# A nanobody against an AtuA-like ferredoxin-fold domain

The target is an AtuA-like ferredoxin-fold domain-containing protein from Actinomycetes, possibly just one domain of it. Its site combines an N-terminal strand, a helical surface and a second strand bearing two prolines.

Target sequence: MTVVTRRLWDIAHARAGDKGDSSILLLRTYPGEDFGTLVAVLTVARVAEHFQVPADAVSITPVPRLSALTLVVRGGLAGGVTRSPRVDPHGKTLSGHLLDLRVPWPVSDRHPDVEAS

Starting nanobody: DVQLVESGGGLVQAGGSLRVSCAASGRTDFLVAMGWFRQAPGKEREFVAAILVPLSTTYYADSVKGRFTISRDSAKNTVYLQMNSLKPEDTAVYYCAAIRFIEERTLDDPSSYDYWGQGTQVTVSS

In silico complex, binder last:
Amino acid sequence: MTVVTRRLWDIAHARAGDKGDSSILLLRTYPGEDFGTLVAVLTVARVAEHFQVPADAVSITPVPRLSALTLVVRGGLAGGVTRSPRVDPHGKTLSGHLLDLRVPWPVSDRHPDVEAS
Amino acid sequence: DVQLVESGGGLVQAGGSLRVSCAASGRTDFLVAMGWFRQAPGKEREFVAAILVPLSTTYYADSVKGRFTISRDSAKNTVYLQMNSLKPEDTAVYYCAAIRFIEERTLDDPSSYDYWGQGTQVTVSS
């Protein structure tokens, strides 16, 4: 029974956009990834720390039928991460930043003594 | 920056039940797992049970499976170990432990745990 660290890059793909002072991100698991586990481990606290915003600036809404999470982050990367001319400010910089976030992830143990809950 | 405080230990007759608690405080928003270990005199510390945070998936040592139940009250950052059908062999100091850092972790390995409580004595008389 093991817990590993996984980057969201390896679990899901993301798209991002703006609405006012907020970043809106859609995060969808790849086929074969456990969406329920992603919902559980990707907490408001971890997202808020990653974007360096207060917890009340983060909203996470599951869309289970799409295996997706909608994230709204007020004041996220709007002036913080980069203003580089080589970076698309509407999507790729925000989604790339989100995908760098690391989460704890339980993995199946192939040992015969693995206990179920 | 995480403090664990166990409570609820004591003396109980064989076949009886006891519930121990572990309250976590400090920077608990990033806990990965909490668990119970025990150490009898002259023996090595052994795994009892663990629960993932926030998934709540549970794991048990074979020696306690079916008799002990680990559970969590997320509102209080408190983990419980309900111990039923107690045997004299369950006599030990019970330690609460927690994993905070995101690294590869094996839940039944004490070296995987970053924080430890001071322990609570459970004594099962025959």
């Amino acid at each position: 029974m093991t817990v590993v660290t996984r980057r969201l890059w390896d679990i899901a793909h993301a798209r991002a956009g703006d609405k006012g002072d907020s970043s809106i991100l859609l995060l969808r698991t790849y086929p074969g990834e456990d969406f329920g586990t992603l919902v559980a481990v990707l907490t408001v606290a971890r997202v808020a720390e990653h974007f360096q915003v207060p917890a009340d600036a983060v909203s996470i809404t599951p869309v289970p039928r799409l295996s997706a999470l909608t994230l709204v982050v007020r004041g996220g990367l709007a002036g913080g991460v980069t203003r580089s001319p080589r970076v698309d400010p509407h999507g790729k910089t925000l989604s790339g930043h989100l995908l760098d976030l690391r989460v704890p992830w339980p993995v199946s143990d192939r040992h015969p003594d693995v206990e179920a809950s | 920056d995480v403090q664990l405080v166990e409570s609820g230990g004591g003396l109980v007759q064989a076949g009886g039940s006891l519930r121990v608690s572990c309250a976590a405080s400090g920077r608990t928003d990033f806990l990965v797992a909490m668990g119970w270990f025990r150490q009898a005199p002259g023996k090595e510390r052994e795994f009892v049970a663990a629960i993932l945070v926030p998934l709540s998936t549970t794991y048990y040592a074979d020696s306690v499976k079916g008799r002990f139940t680990i559970s969590r009250d997320s509102a209080k950052n408190t983990v419980y170990l309900q111990m039923n059908s107690l045997k004299p062999e369950d006599t030990a100091v019970y330690y609460c432990a927690a994993i905070r850092f995101i690294e590869e972790r094996t839940l039944d390995d004490p070296s995987s745990y970053d924080y430890w409580g001071q322990g609570t004595q459970v004594t099962v008389s025959s």

Numbering is sequential along each chain, without an antibody scheme. All structures and affinity changes here are computational predictions, not measurements.

Initially, the nanobody's CDR3 loop runs along target Met1 to Thr5, held by backbone hydrogen bonds. In CDR1, Phe30 rests on target Ala45, Arg46 and Glu49, Arg27 forms a salt bridge with that glutamate, and Val32 meets target Pro104. CDR2 covers target Ala40, Val41 and Pro106.

Each mutant is compared with the parent, the best design so far, and a rejected mutant leaves the parent unchanged. All swaps are in the nanobody.

## Mutant 1

With Ile102 to Ala and Arg105 to Ile, both in CDR3, predicted affinity falls sharply. In the parent, Ile102 hydrogen-bonds to target Thr5 and lies against target Thr5, Val103 and Pro104, while Arg105 pairs its backbone with target Val3. The mutant cannot be placed reliably. Alanine offers less nonpolar surface, but neither swap can be blamed individually.

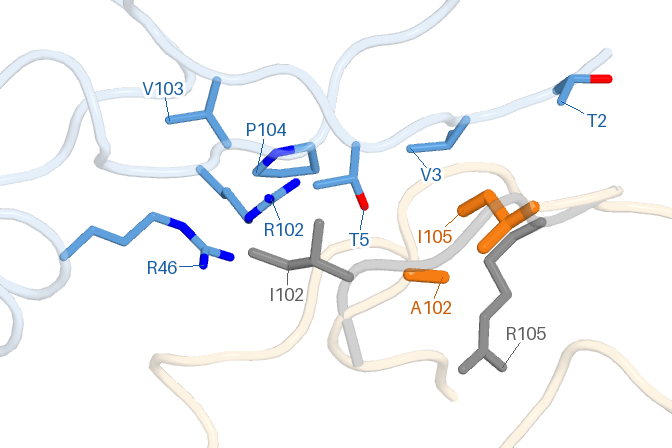
Ile102 to Ala and Arg105 to Ile, overlaid on the parent's pose near target Val3, Thr5 and Pro104, with old side chains gray, new ones orange and target residues blue. The close-ups each come from a single predicted structure, whose polar contacts are dashed; the text counts only contacts that most of the models share.

## Mutant 2

Phe101 to Leu with Ile102 to Ala is expected to reduce affinity greatly. Phe101 has no steady target contact, whereas Ile102 bridges both target strands. No dependable complex emerges, perhaps because shrinking two adjacent side chains leaves CDR3 poorly supported.

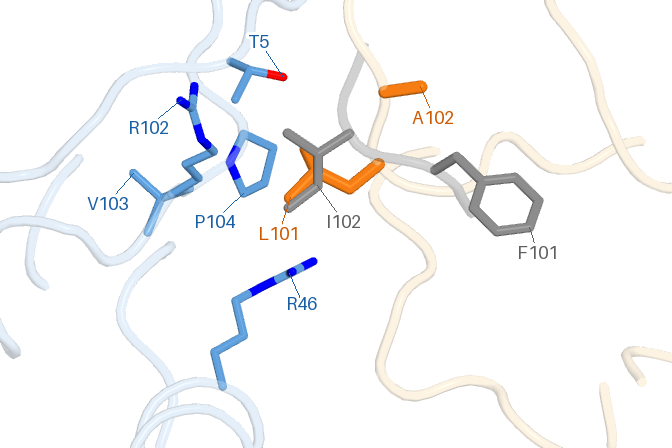
Phe101 to Leu and Ile102 to Ala, overlaid on the parent's pose beside target Thr5, Val103 and Pro104.

## Mutant 3

Pro54 to Asn in CDR2 and Thr106 to Arg in CDR3 raise predicted affinity. Pro54 only grazes target Ala40 and Thr43, but Asn54 settles against Ala40, possibly because the loop is freer without proline's ring. Arg106, like the threonine, merely brushes target Met1 and Thr2. The two contributions cannot be separated, and both swaps enter the parent.

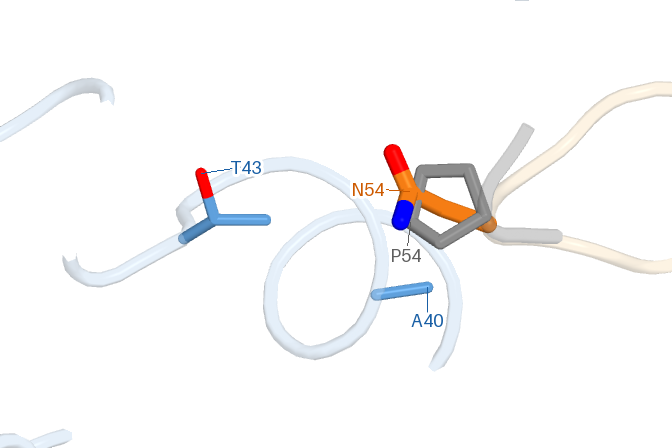
Pro54 to Asn beside target Ala40 and Thr43.

## Mutant 4

When Phe30 to Tyr and Leu55 to Arg accompany the reversion Arg106 to Thr, predicted affinity falls steeply. The parent's Phe30 lies on the target helix at Arg46, Leu55 covers target Thr37, Ala40, Val41 and Pro106, and Arg106 makes only glancing contact. The mutant's position is uncertain. A charge on leucine's largely nonpolar patch is a plausible cause, though the other swaps may contribute.

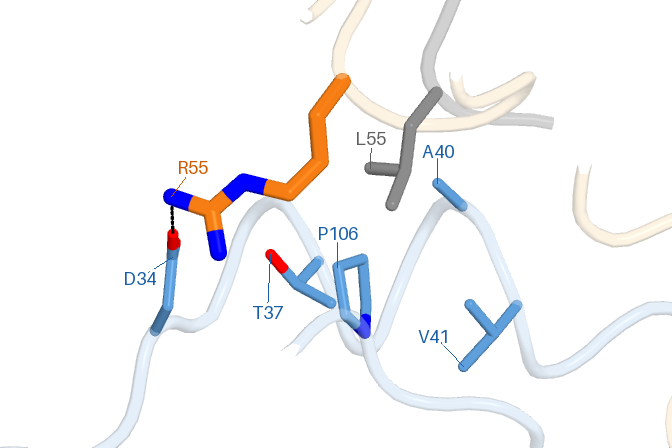
Leu55 to Arg among target Asp34, Thr37, Ala40, Val41 and Pro106.

## Mutant 5

Val32 to Phe in CDR1 and Leu107 to Ile in CDR3 are expected to reduce affinity substantially. Val32 sits against target Pro104, while Leu107 pairs with the backbone of target Met1 and touches Met1 and Val3. With no trustworthy pose, the cause is conjectural: the ring may crowd the proline, or isoleucine's earlier branch may fit the strand poorly.

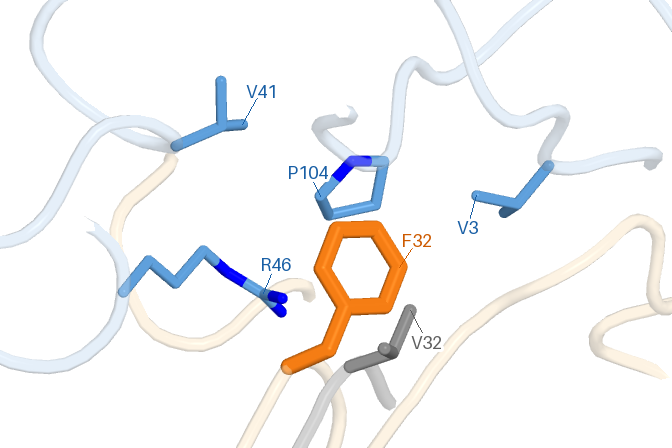
Val32 to Phe near target Val3, Val41, Arg46 and Pro104.

## Mutant 6

Predicted affinity drops a long way with Asn54 to Asp and Ile102 to Pro. Asp54 trades target Ala40 for Val41 and gains a salt bridge with target Arg46. Pro102 hydrogen-bonds to target Thr5 and still meets Pro104, but lacks the isoleucine's packing against Thr5, Arg46 and Val103. Nanobody Phe30 also loses its hydrogen bond to Arg46. The new ion pair apparently cannot pay for these disturbances.

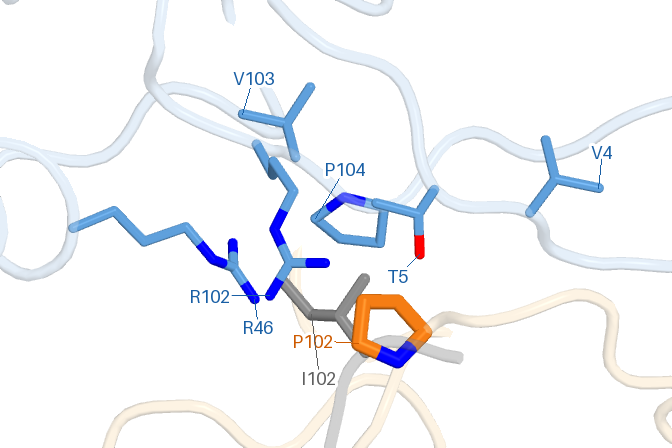
Ile102 to Pro beside target Thr5, Arg46, Val103 and Pro104.

## Mutant 7

Combining Ser56 to Gly in CDR2 with Ile99 to Glu and Ile102 to Val in CDR3 makes predicted affinity fall heavily. Of the three parent residues, only Ile102 consistently touches the target, and the mutant has no well-defined placement. Valine trims that contact surface, while a charge at 99 might unsettle the base of the loop.

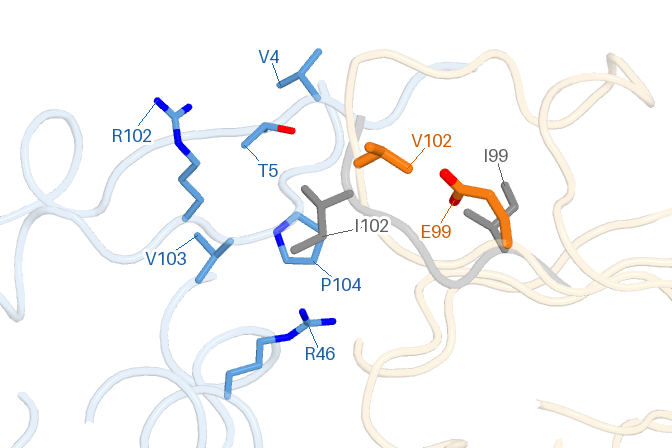
Ile102 to Val and Ile99 to Glu, with target Thr5, Arg46, Val103 and Pro104.

## Mutant 8

Ser56 to Gly together with Phe101 to Leu is expected to enhance affinity. Neither position has a lasting target contact before or after, so contacts do not explain the gain; an effect on loop shape is possible. Both swaps are kept. Each appeared earlier alongside a smaller residue at 102, which casts suspicion on those companion swaps.

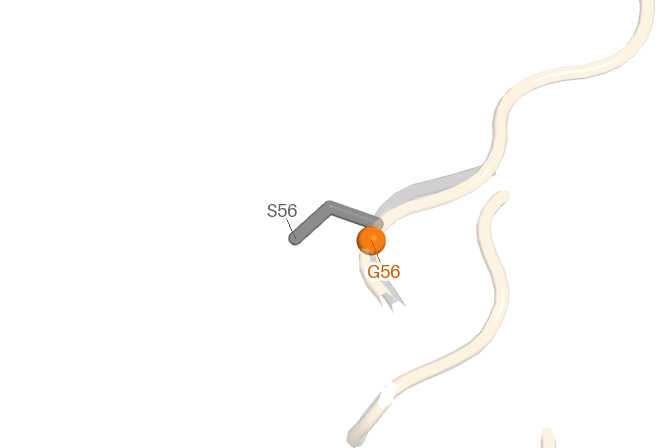
Ser56 to Gly, with no target residue near enough to draw.

## Mutant 9

Glu104 to Ile and Arg105 to Ile send predicted affinity sharply down. In the parent, Glu104 leans on target Val4 and Arg105 pairs with the backbone of target Val3. Isoleucine generally suits strands, yet no credible pose results. Removing two charges may alter the loop's preferred shape.

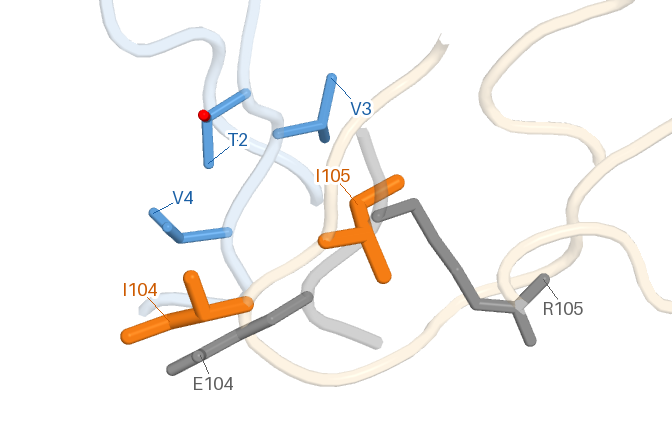
Glu104 to Ile and Arg105 to Ile along target Thr2, Val3 and Val4.

## Mutant 10

Arg105 to Ile, paired with Ser112 to Asp later in CDR3, is expected to reduce affinity severely. Ser112 has no regular target contact, and the mutant's pose is too uncertain to show whether position 105 still bonds to target Val3. Losing Arg105 is common to this mutant and the previous one, though it is not tested alone.

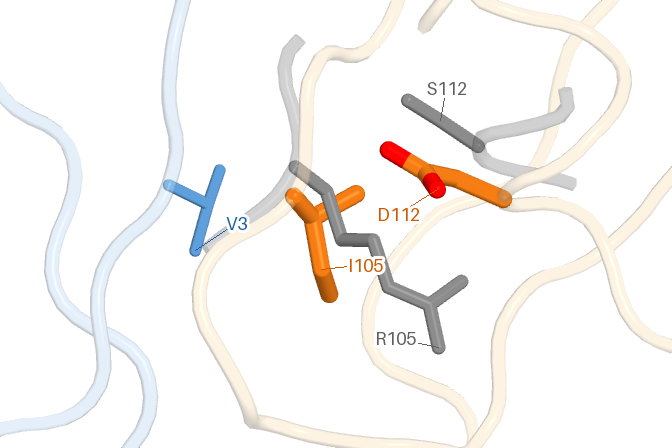
Arg105 to Ile and Ser112 to Asp, with target Val3.

## Mutant 11

Under Ile102 to Ala, Glu104 to Ile and Arg105 to Ile, predicted affinity again falls far. Ala102 keeps the hydrogen bond to target Thr5 but gives up packing on Thr5, Arg46 and Pro104. Ile104 leaves target Val4 and only skims Thr2 and Val3. Ile105 retains its backbone bond and adds side-chain contact with Val3, while nanobody Leu101 reaches target Thr5, Arg102 and Pro104. These gains seem insufficient to offset the losses.

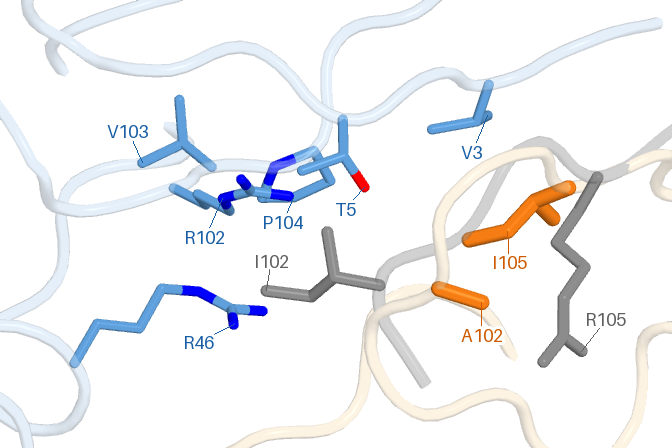
Ile102 to Ala and Arg105 to Ile near target Val3, Thr5, Arg102 and Pro104.

## Mutant 12

Ile102 to Ala and Arg105 to Ile, now on the parent carrying Leu101, bring a large fall in predicted affinity. Again Ala102 keeps only its hydrogen bond, and Ile105 adds packing on target Val3. Nanobody Leu101 reaches target Pro104 and Glu103 pairs with the backbone of target Thr5, but Glu104 loses target Val4. The previous fall therefore need not depend on Ile104.

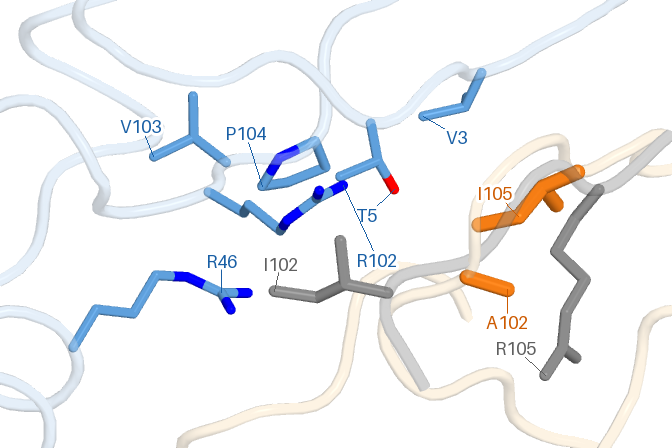
Ile102 to Ala and Arg105 to Ile, with target Val3, Thr5, Arg46 and Pro104.

## Mutant 13

Arg105 to Val plus Asp108 to Asn in CDR3 is expected to reduce affinity considerably. Val105 preserves the backbone bond to target Val3, whereas Asn108 loses the aspartate's contact with target Met1. That small difference hardly explains so large a fall, and the two lost charges may matter more.

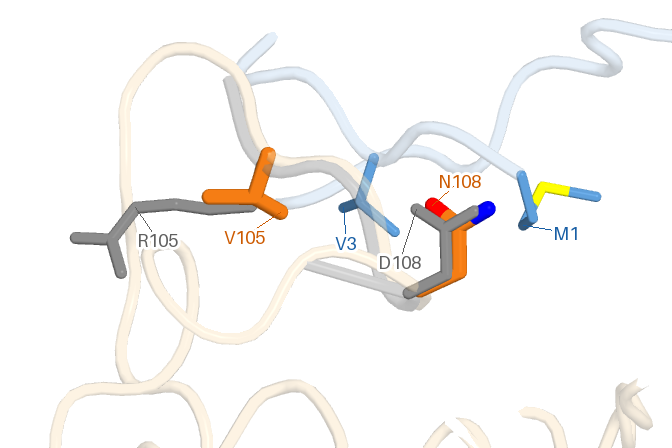
Arg105 to Val and Asp108 to Asn beside target Met1 and Val3.

## Mutant 14

With Arg100 to Glu, Ile102 to Ala and Arg105 to Ile, predicted affinity rises. Ala102 again holds target Thr5 by its hydrogen bond alone, and Ile105 both bonds to and lies against target Val3. Nanobody Arg27 regains its salt bridge with target Glu49, Asp29 meets target Ala45, and Leu101 meets Thr5. Meanwhile Phe47 and Asp108 lose target Met1, and Glu104 loses target Val4.

Only Glu100 distinguishes this design from mutant 12, so it makes the difference in this background, although neither it nor Arg100 steadily touches the target. Charge reversal might reshape CDR3 or ease its approach to target Arg46 and Arg102. All three swaps pass into the parent.

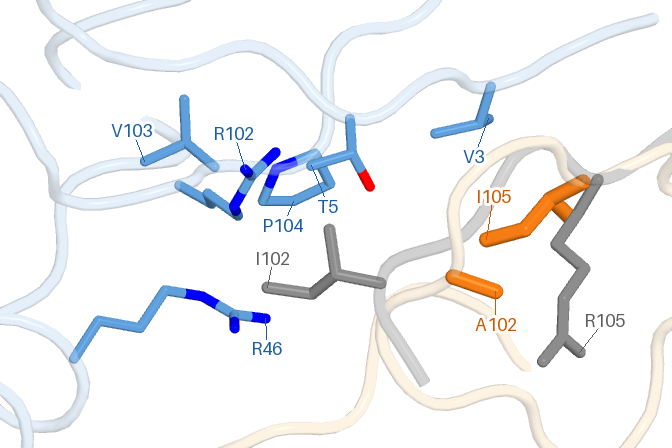
Ile102 to Ala and Arg105 to Ile against target Val3, Thr5, Arg102 and Pro104.

## Mutant 15

Two CDR2 swaps, Leu52 to Val and Leu55 to Phe, lower predicted affinity drastically. Val52 loses the leucine's hold on target Pro106 and scarcely reaches target Val3. Phe55 keeps target Thr37, Ala40 and Pro106 and adds Val41, while nanobody Phe47 and Asp108 recover target Met1. Despite the added contacts, a gap at 52 or crowding at 55 may spoil the fit.

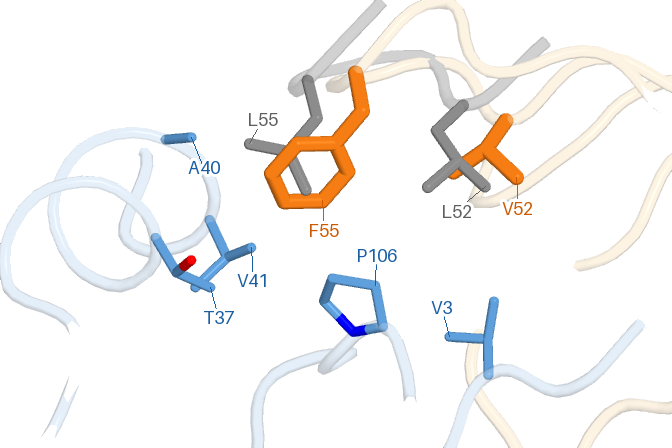
Leu52 to Val and Leu55 to Phe near target Val3, Thr37, Ala40, Val41 and Pro106.

## Mutant 16

Leu31 to Asp in CDR1 with Leu107 to Met is expected to reduce affinity by a wide margin. Leu31 just brushes target Arg46, while Leu107 bonds to and packs against target Met1. The resulting complex is unresolved. Aspartate might remove nonpolar support within CDR1, or flexible methionine might hold the strand's end less firmly.

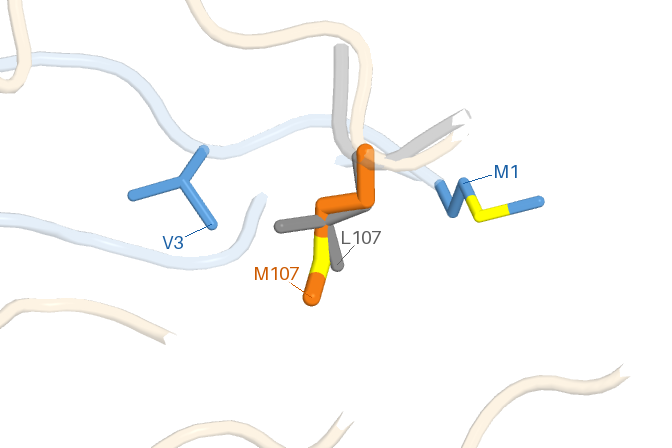
Leu107 to Met beside target Met1 and Val3.

## Mutant 17

Predicted affinity rises with Ile99 to Val and Ser112 to Asp. Neither position steadily contacts the target in either design, but nanobody Leu52 and Leu107 now reach target Val3, and framework Phe47 returns to target Met1. The pair may help seat the loops indirectly, and both swaps are retained.

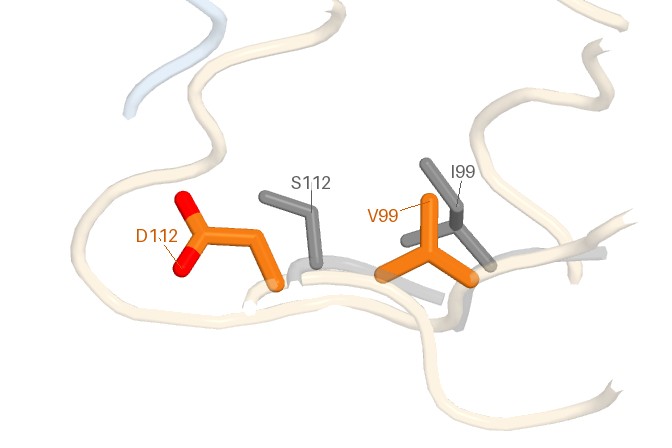
Ile99 to Val and Ser112 to Asp, with no target residue within drawing range.

## The resulting design

Mutant 17 is the best overall, with a confidently modelled interface and much higher predicted affinity than the start. It carries Asn54, Gly56, Val99, Glu100, Leu101, Ala102, Ile105, Arg106 and Asp112.

Final sequence: DVQLVESGGGLVQAGGSLRVSCAASGRTDFLVAMGWFRQAPGKEREFVAAILVNLGTTYYADSVKGRFTISRDSAKNTVYLQMNSLKPEDTAVYYCAAVELAEEIRLDDPSDYDYWGQGTQVTVSS

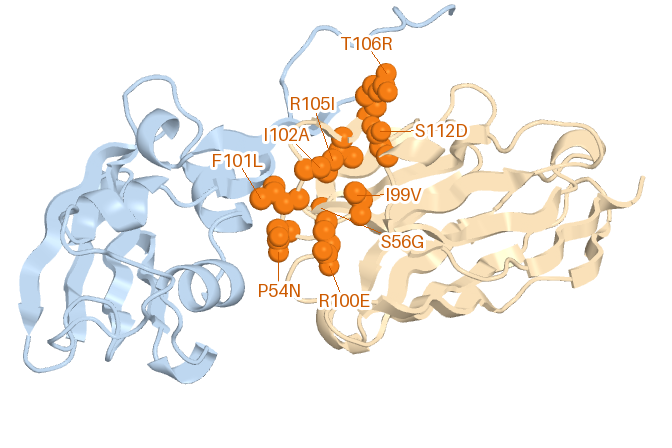
The final complex, with the target pale blue, the nanobody pale orange and side chains that differ from the start as orange spheres.

## What the target favors

The predictions favor a CDR3 that pairs with the target's N-terminal strand: nanobody Glu103 with Thr5, Ile105 with Val3 and Leu107 with Met1. Nonpolar side chains surround this pairing. Nanobody Leu101 covers target Thr5 and Arg102 to Pro104, Val32 meets target Pro104, and Phe47 and Tyr59 flank target Met1.

On the helical side, the favored arrangement has nanobody Phe30 against target Arg46, a positive Arg27 opposite target Glu49, Asn54 on target Ala40, and leucines at 52 and 55 around target Pro106. Framework Asp62 remains near target Asp113, a possible repulsion left untested.

Away from the interface, the predictions favor a nonpolar residue at nanobody position 99 and glutamate at 100. Shrinking Ile102 or replacing Arg105 is best avoided while Arg100 remains, since Ala102 and Ile105 succeed only with Glu100. Mutants that enlarge Val32 or replace Leu52, Leu55 or Leu107 all fare poorly, although each carries other swaps, so these are cautions rather than isolated effects.